The target is a short-chain dehydrogenase from Mesangiospermae.

Target sequence: MRGHNSMENQGKKVLLTSNGDEISINIAYHLAQRGCRLVLMGNEGQLRSAADKIKGSLSGVVSVEVVGLDMEEESEAVFDDAVEKARRVLGNLDAFVNCYSYEGELTD

Starting minibinder sequence: GRVRRTFALVPVRTGRAWGDVLADDPADLEELLPPAEDIDPSQVVEPSKAPFPLGGRTYRLARVIEPIR

Folding the sequences together gives this model.
Amino acid sequence: MRGHNSMENQGKKVLLTSNGDEISINIAYHLAQRGCRLVLMGNEGQLRSAADKIKGSLSGVVSVEVVGLDMEEESEAVFDDAVEKARRVLGNLDAFVNCYSYEGELTD
Amino acid sequence: GRVRRTFALVPVRTGRAWGDVLADDPADLEELLPPAEDIDPSQVVEPSKAPFPLGGRTYRLARVIEPIR
């Protein structure tokens, strides 16, 4: 909707977790439109596709980075590495937006 | 068994976990953000070692595994 308040979000650093679903991508799009610096965390293939669409849809330079994390990969080292990547892009956070929810089987 | 996987921020100095939205200036984001939810701490997988500063406090990102019936 409105470009109203886009300057108030300029440069805000946001970590957004997502399954790549339409709702979360719309949130990411709006945040990017407001000038936020985004890291999208979740399934890398889905989120890279979403990030490309967001960048292609917005005029101007937008900052949308993707950090892949396979939630079925239970390794603490892999999780810590993903977090370190996000920290390198963002440093601190101005907001955390949790849009990730995945239902599946827990394997033994 | 079936589970729901999600994320949460866990404050470094308190035992509560927040799987919702934390923002330093939430007024500009309120209409886009999902509702806040409390997270059962027993469902939190060990948080990341590296912290995230947010709003003058320090958090760790954590995975949450919640059983589904």

All structures here are computer models of the target with its binder, and every outcome is a prediction drawn from them rather than a measurement.

The first mutant changes the binder's Arg2 to Tyr, Arg5 to Met, Leu29 to Ala and Lys49 to Glu, and is predicted to bind worse. Its pose is uncertain. Originally, Arg2 forms a salt bridge with target Glu103, Arg5 rests on target Met71 and Lys49 lies against target Asp80. Glutamate might repel that aspartate, but no single cause can be isolated.

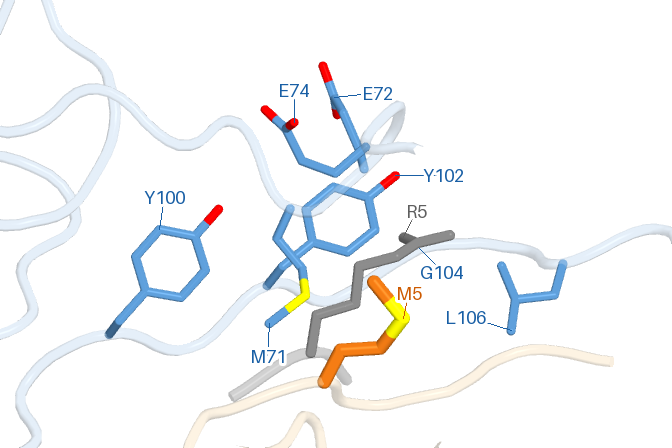
Arg5 to Met near target Met71, Glu74 and Tyr102, with the old side chain gray, the new one orange and target residues blue. These views use one predicted model apiece and draw its polar contacts as dashes; the discussion ignores those that don't recur across predictions.

Asp25 to Glu with Leu33 to Thr also comes out behind in the prediction, again without a reliable pose. The binder's Leu33 normally sits against target Val97, a nonpolar contact that smaller, more polar threonine may serve poorly.

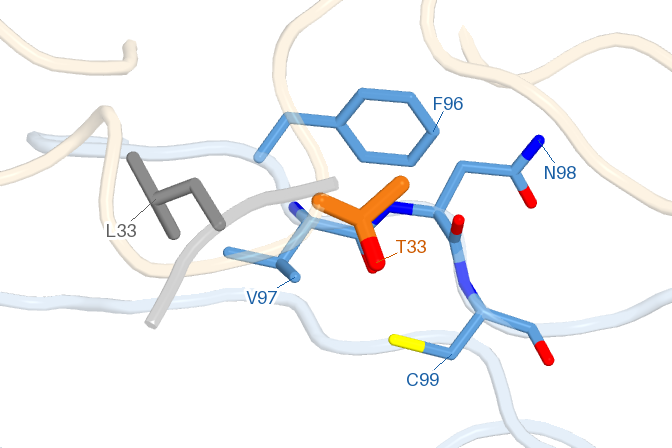
Leu33 to Thr near target Phe96, Val97 and Asn98, overlaid on the earlier pose.

Two loop and strand substitutions, Gly19 to Pro and Pro53 to Asp, bring a large predicted gain. Position 19 loses its backbone hydrogen bond to target Asn98, while position 53 leaves target Asn92 but keeps its backbone bond with Leu93. New contacts appear elsewhere: binder Asp20 meets target Asn98, and binder Asp25 and Leu29 reach target Lys12. Moving a proline out of a strand and adding one to a loop may favor the bound shape. This becomes the best design so far.

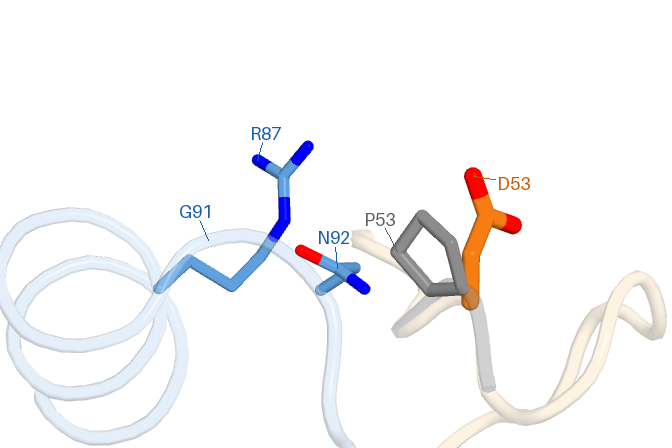
Pro53 to Asp beside target Arg87, Gly91 and Asn92.

A mutant with Phe7 to Leu, Ala8 to Val, Val21 to Ala and Lys49 to Ala is predicted to bind much worse and cannot be placed with confidence. The binder's Phe7 ordinarily nestles among target Thr17, Leu69, Met71 and Tyr100. Leucine may underfill this largely hydrophobic site, though the other substitutions could contribute.

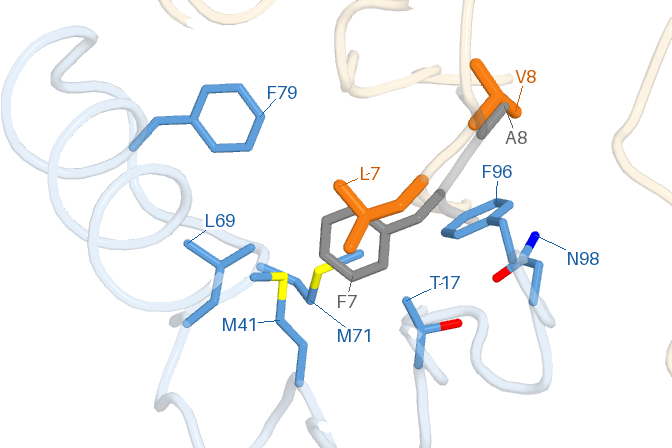
Phe7 to Leu and Ala8 to Val near target Thr17, Leu69, Met71 and Phe96.

Asp20 to Phe with Pro26 to Ala is predicted to boost binding. On the binder's second strand, position 20 trades hydrogen bonds with target Asn98 for packing against Val97 and Asn98, while Ala26 only grazes target Asp94. The backbone pairing shifts, with binder Pro19 now bonding to target Asn98 and binder Val21 replacing Leu22 opposite target Phe96. This arrangement may fit the target's strand better. Both substitutions are carried forward.

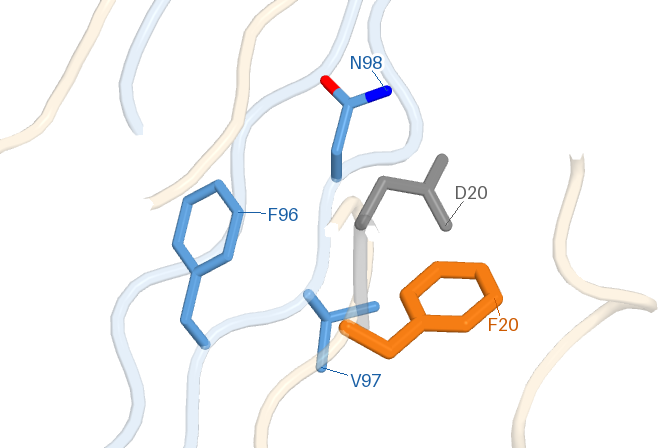
Asp20 to Phe beside target Phe96, Val97 and Asn98.

Combining Arg2 to Gln and Leu33 to Gly gives a large predicted loss. Gln2 gives up the salt bridge to target Glu103, and Gly33 has no side chain to cover target Val97. Binder Leu29 and Glu31 also lose packing, suggesting that flexible glycine loosens the adjoining helix.

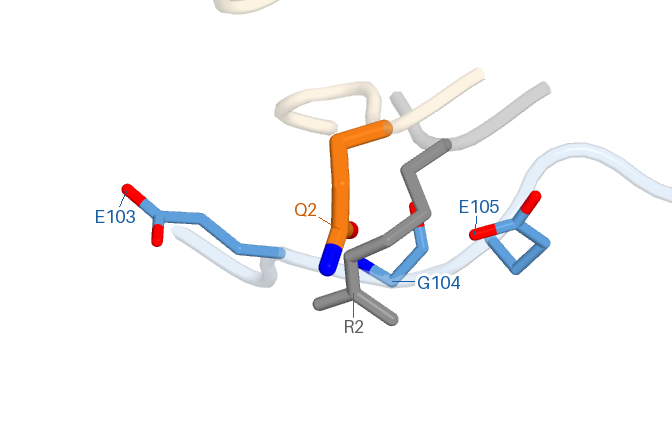
Arg2 to Gln beside target Glu103, Gly104 and Glu105.

Pro34 to Val, Ser48 to Trp, Pro51 to Glu and Leu61 to Tyr together come out far behind in the prediction. No dependable pose emerges. The binder's Ser48 and Leu61 previously share target Phe79 and Val83, with Leu61 also reaching Met41 and Phe96, so two bulky rings may overcrowd this patch.

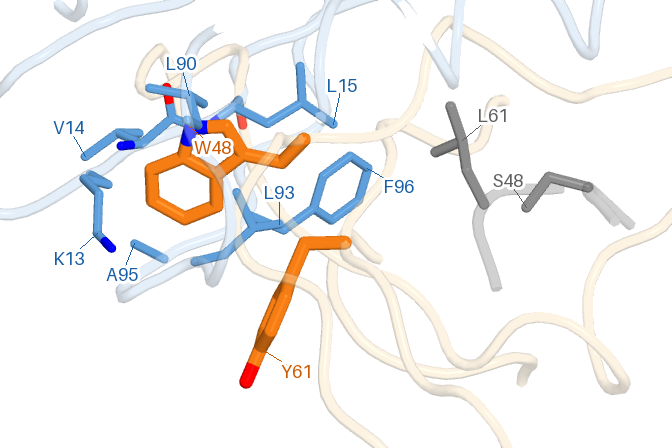
Leu61 to Tyr and Ser48 to Trp overlaid on the earlier pose, with target Leu15, Leu93 and Phe96.

Arg2 to Tyr with Ala50 to Tyr leaves predicted binding essentially unchanged. Tyr2 replaces the salt bridge with packing on target Glu103 and Gly104. Tyr50 extends the alanine's contact with target Arg87 to Asp80 and Glu84. The salt bridge therefore seems dispensable, at least in this pairing. Neither substitution is kept.

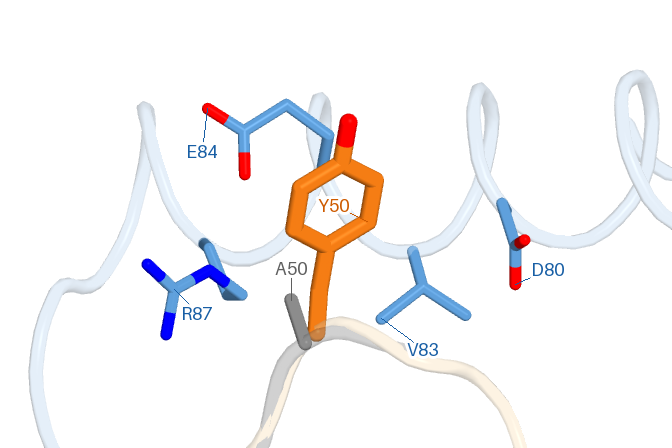
Ala50 to Tyr beside target Asp80, Val83, Glu84 and Arg87.

Val21 to Met plus Ser48 to Tyr is predicted to diminish binding sharply. Met21 retains the backbone bond to target Phe96, but Tyr48 loses serine's fit against target Phe79 and Val83. Binder Ala50 and Leu61 shed contacts too. As with tryptophan, a ring at position 48 may be too large.

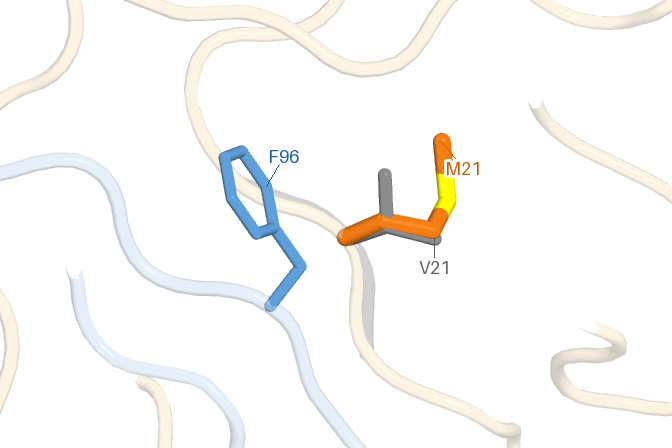
Val21 to Met beside target Phe96.

The mutant carrying Asp53 to Leu and Ala62 to Gln is predicted to bind worse. Leu53 keeps the backbone bond to target Leu93 and adds packing on Asn92, while position 62 loses only a glancing touch on target Phe79. These contacts do not explain the decline.

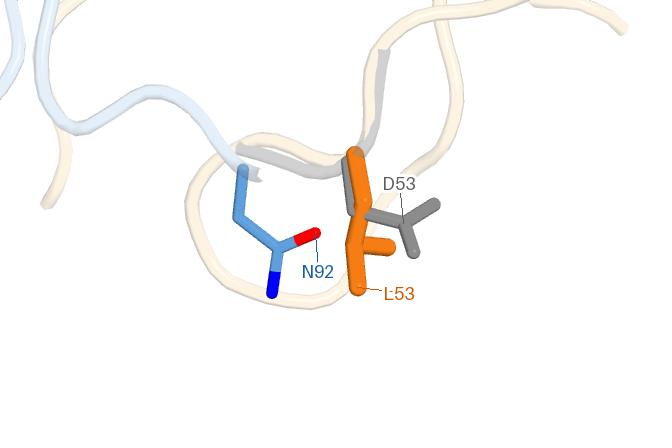
Asp53 to Leu beside target Asn92.

Gly1 to Arg, Thr6 to Met, Ala23 to Lys and Arg63 to Lys produce a steep predicted loss. Arg1 adds a hydrogen bond to target Glu105, Lys23 adds a salt bridge to target Asp94, and Met6 stays on target Ser101. However, Lys63 lacks arginine's packing against target Met71 and Phe79, and binder Leu61 parts from target Met41. The lost packing may outweigh the polar additions.

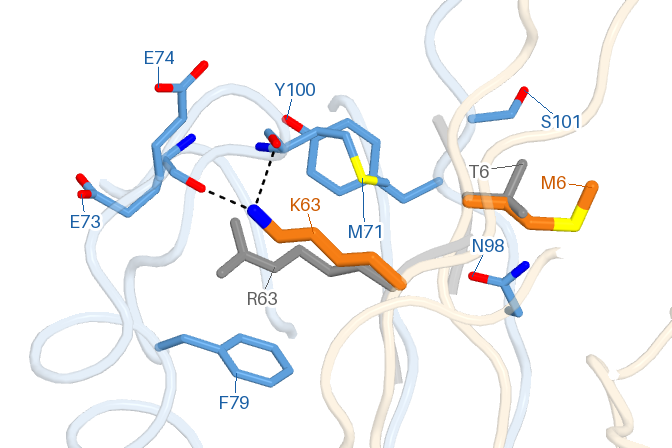
Arg63 to Lys and Thr6 to Met near target Met71, Glu73, Phe79 and Ser101.

In the binder's helix, Leu29 to Lys and Glu31 to Ala are predicted to diminish binding greatly. Leu29 normally lies against target Asn9, Leu31 and Cys36, and Glu31 forms a salt bridge with target Arg34. Neither replacement holds a steady contact, suggesting that the helix depends on its hydrophobic anchor, its charge pairing or both.

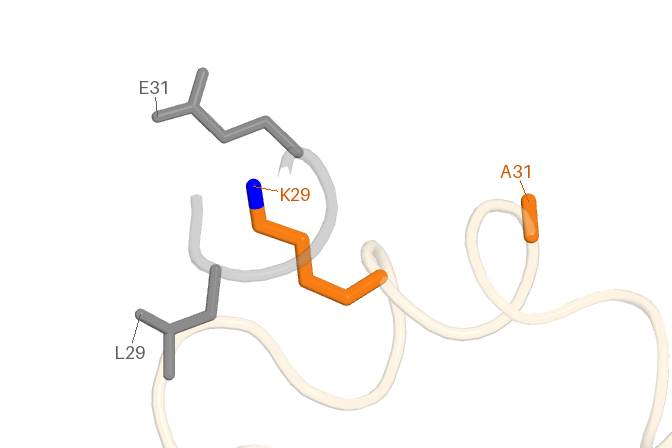
Leu29 to Lys and Glu31 to Ala, with the old binder overlaid on the new pose and no target residue near enough to draw.

Ala23 to Leu with Ile65 to Val falls well behind in the prediction. Leu23 preserves alanine's backbone bond and packing with target Asp94, and position 65 has no lasting target contact either way. Binder Arg4 loses its salt bridge to target Glu103 and binder Phe20 leaves target Asn98, but the local contacts offer no clear cause.

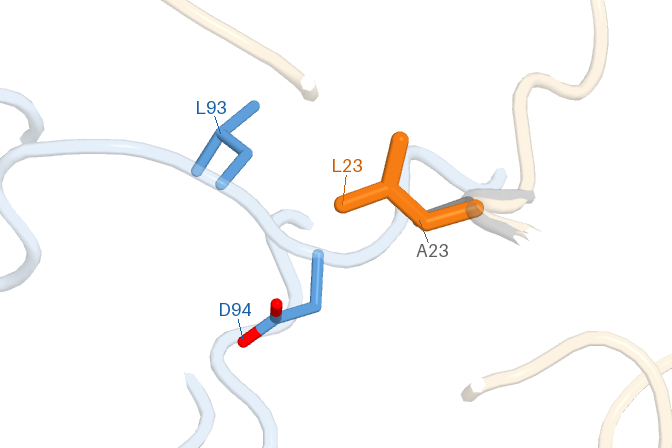
Ala23 to Leu beside target Leu93 and Asp94.

Leu33 to Ile, Lys49 to Arg, Pro51 to Arg and Gly55 to Asp come out ahead in the prediction. Ile33 still covers target Val97, and Arg49 keeps a positive side chain against target Asp80. Arg51 loses the backbone bond to target Arg87, and Asp55, like glycine, only brushes target Leu93. Binder Ala50 gains target Val83, while Phe20 loses its packing. The source of the gain is unclear, but all four substitutions enter the best design so far.

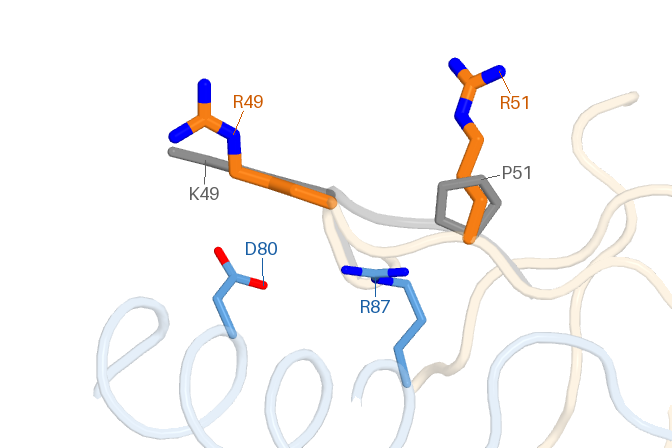
Lys49 to Arg and Pro51 to Arg beside target Asp80 and Arg87.

Leu22 to Ala and Ala23 to Ser give a predicted loss. Ala22 scarcely reaches target Ala95, which leucine covers, and Ser23 keeps its backbone bond to target Asp94 without the packing. Thinner nonpolar contact along this strand is a plausible cause.

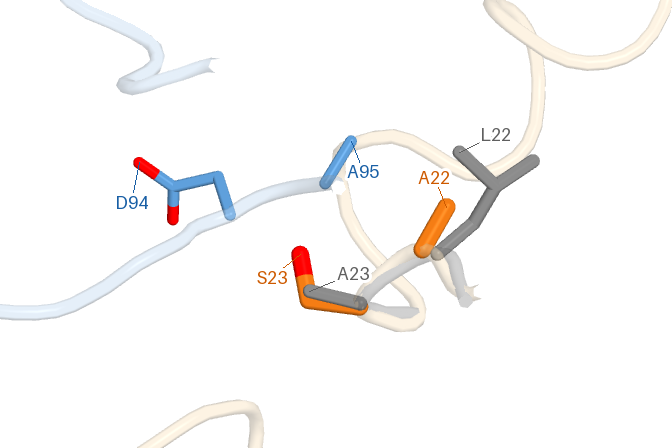
Ala23 to Ser and Leu22 to Ala beside target Asp94 and Ala95.

With Arg49 to Asn and Ala50 to Ser, the binder is predicted to bind far worse. Both positions keep their contacts and add hydrogen bonds, to target Asp80 and Glu84 respectively. Those bonds may not compensate for removing a positive charge near acidic residues and placing a hydroxyl beside target Val83.

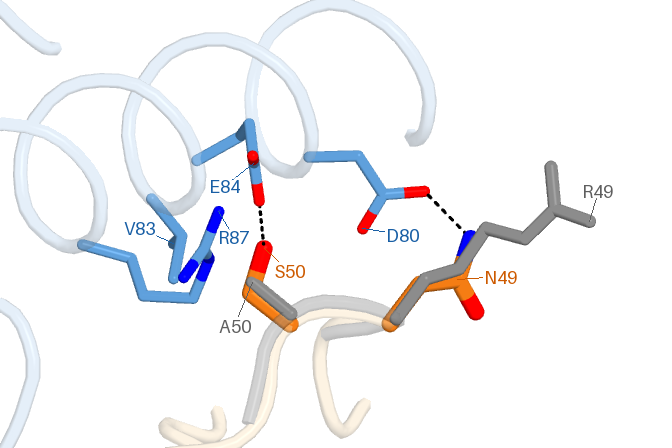
Ala50 to Ser and Arg49 to Asn near target Asp80, Val83, Glu84 and Arg87.

Arg4 to Tyr paired with Thr6 to Met yields a large predicted loss and an uncertain pose. Tyrosine cannot reproduce Arg4's salt bridge with target Glu103. Replacing strand-favoring threonine, which rests on target Ser101, may also unsettle the binder's first strand.

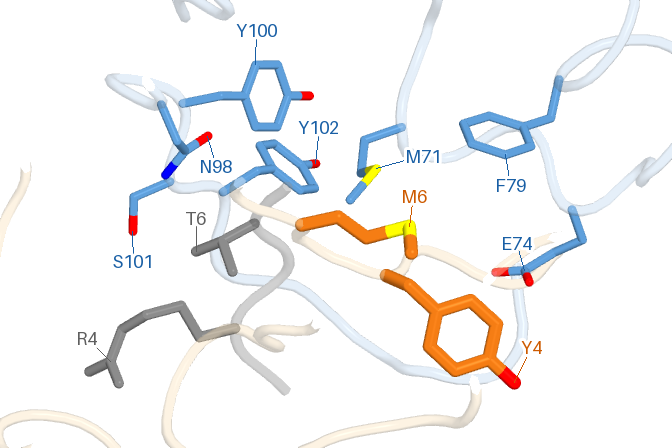
Arg4 to Tyr and Thr6 to Met overlaid on the earlier pose, near target Tyr100, Ser101 and Tyr102.

Val3 to Thr, Ala26 to Lys, Asp28 to Glu and Phe52 to Ile are predicted to diminish binding substantially. Thr3 loses packing on target Leu106, and Lys26 makes no steady contact. Glu28 drops aspartate's hydrogen bond to target Asn9 and salt bridge to Arg34. Ile52 keeps target Val83 and Leu93 but misses Arg87. These losses probably add up.

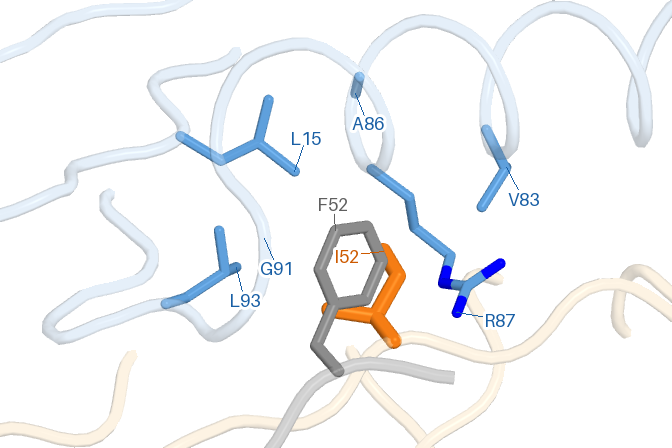
Phe52 to Ile among target Val83, Arg87 and Leu93.

Phe20 to Asp, Ala23 to Ser, Arg49 to Lys and Asp53 to Glu come out far behind in the prediction. Asp20 and Ser23 gain hydrogen bonds to the backbone of target Asn98 and Asp94, while Lys49 and Glu53 preserve existing contacts. Binder Asp25 loses its salt bridge with target Lys12, though that alone hardly explains so large a drop.

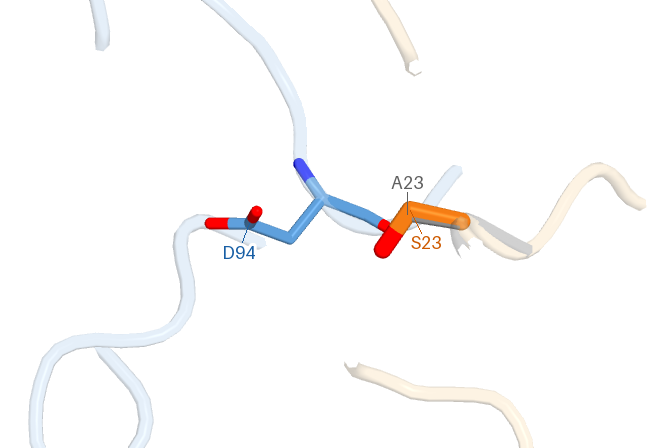
Ala23 to Ser beside target Asp94.

The best design overall carries Gly19 to Pro, Asp20 to Phe, Pro26 to Ala, Leu33 to Ile, Lys49 to Arg, Pro51 to Arg, Pro53 to Asp and Gly55 to Asp. It has a confidently modeled interface and is predicted to bind far better than the starting design.

Final sequence: GRVRRTFALVPVRTGRAWPFVLADDAADLEELIPPAEDIDPSQVVEPSRARFDLDGRTYRLARVIEPIR

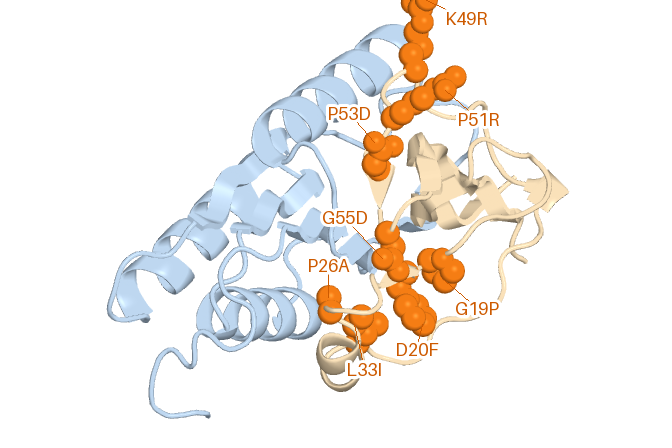
The final complex, with the target pale blue, the binder pale orange and substituted side chains as orange spheres.

For this target, the predictions favor backbone pairing supported by hydrophobic packing, although grouped substitutions leave individual preferences tentative. The binder's first strand pairs with target Tyr102 and Gly104, residues 19 to 23 follow target Asn98, Phe96 and Asp94, and residue 53 bonds to target Leu93. On the binder, the favored anchors are aromatic Phe7 and Phe52, leucines at 22, 29 and 61, a branched nonpolar side chain at 33, and Arg63 lying across target Met71 and Phe79. Around them, the models favor binder Arg4 and Arg49 near target Glu103 and Asp80, and binder Asp28 and Glu31 near target Arg34.

The predictions argue against bulky rings at binder position 48, replacing alanine at 23, and shrinking the hydrophobic anchors or making them polar. Extra hydrogen bonds or salt bridges are not enough by themselves, since several mutants gain them and still come out behind.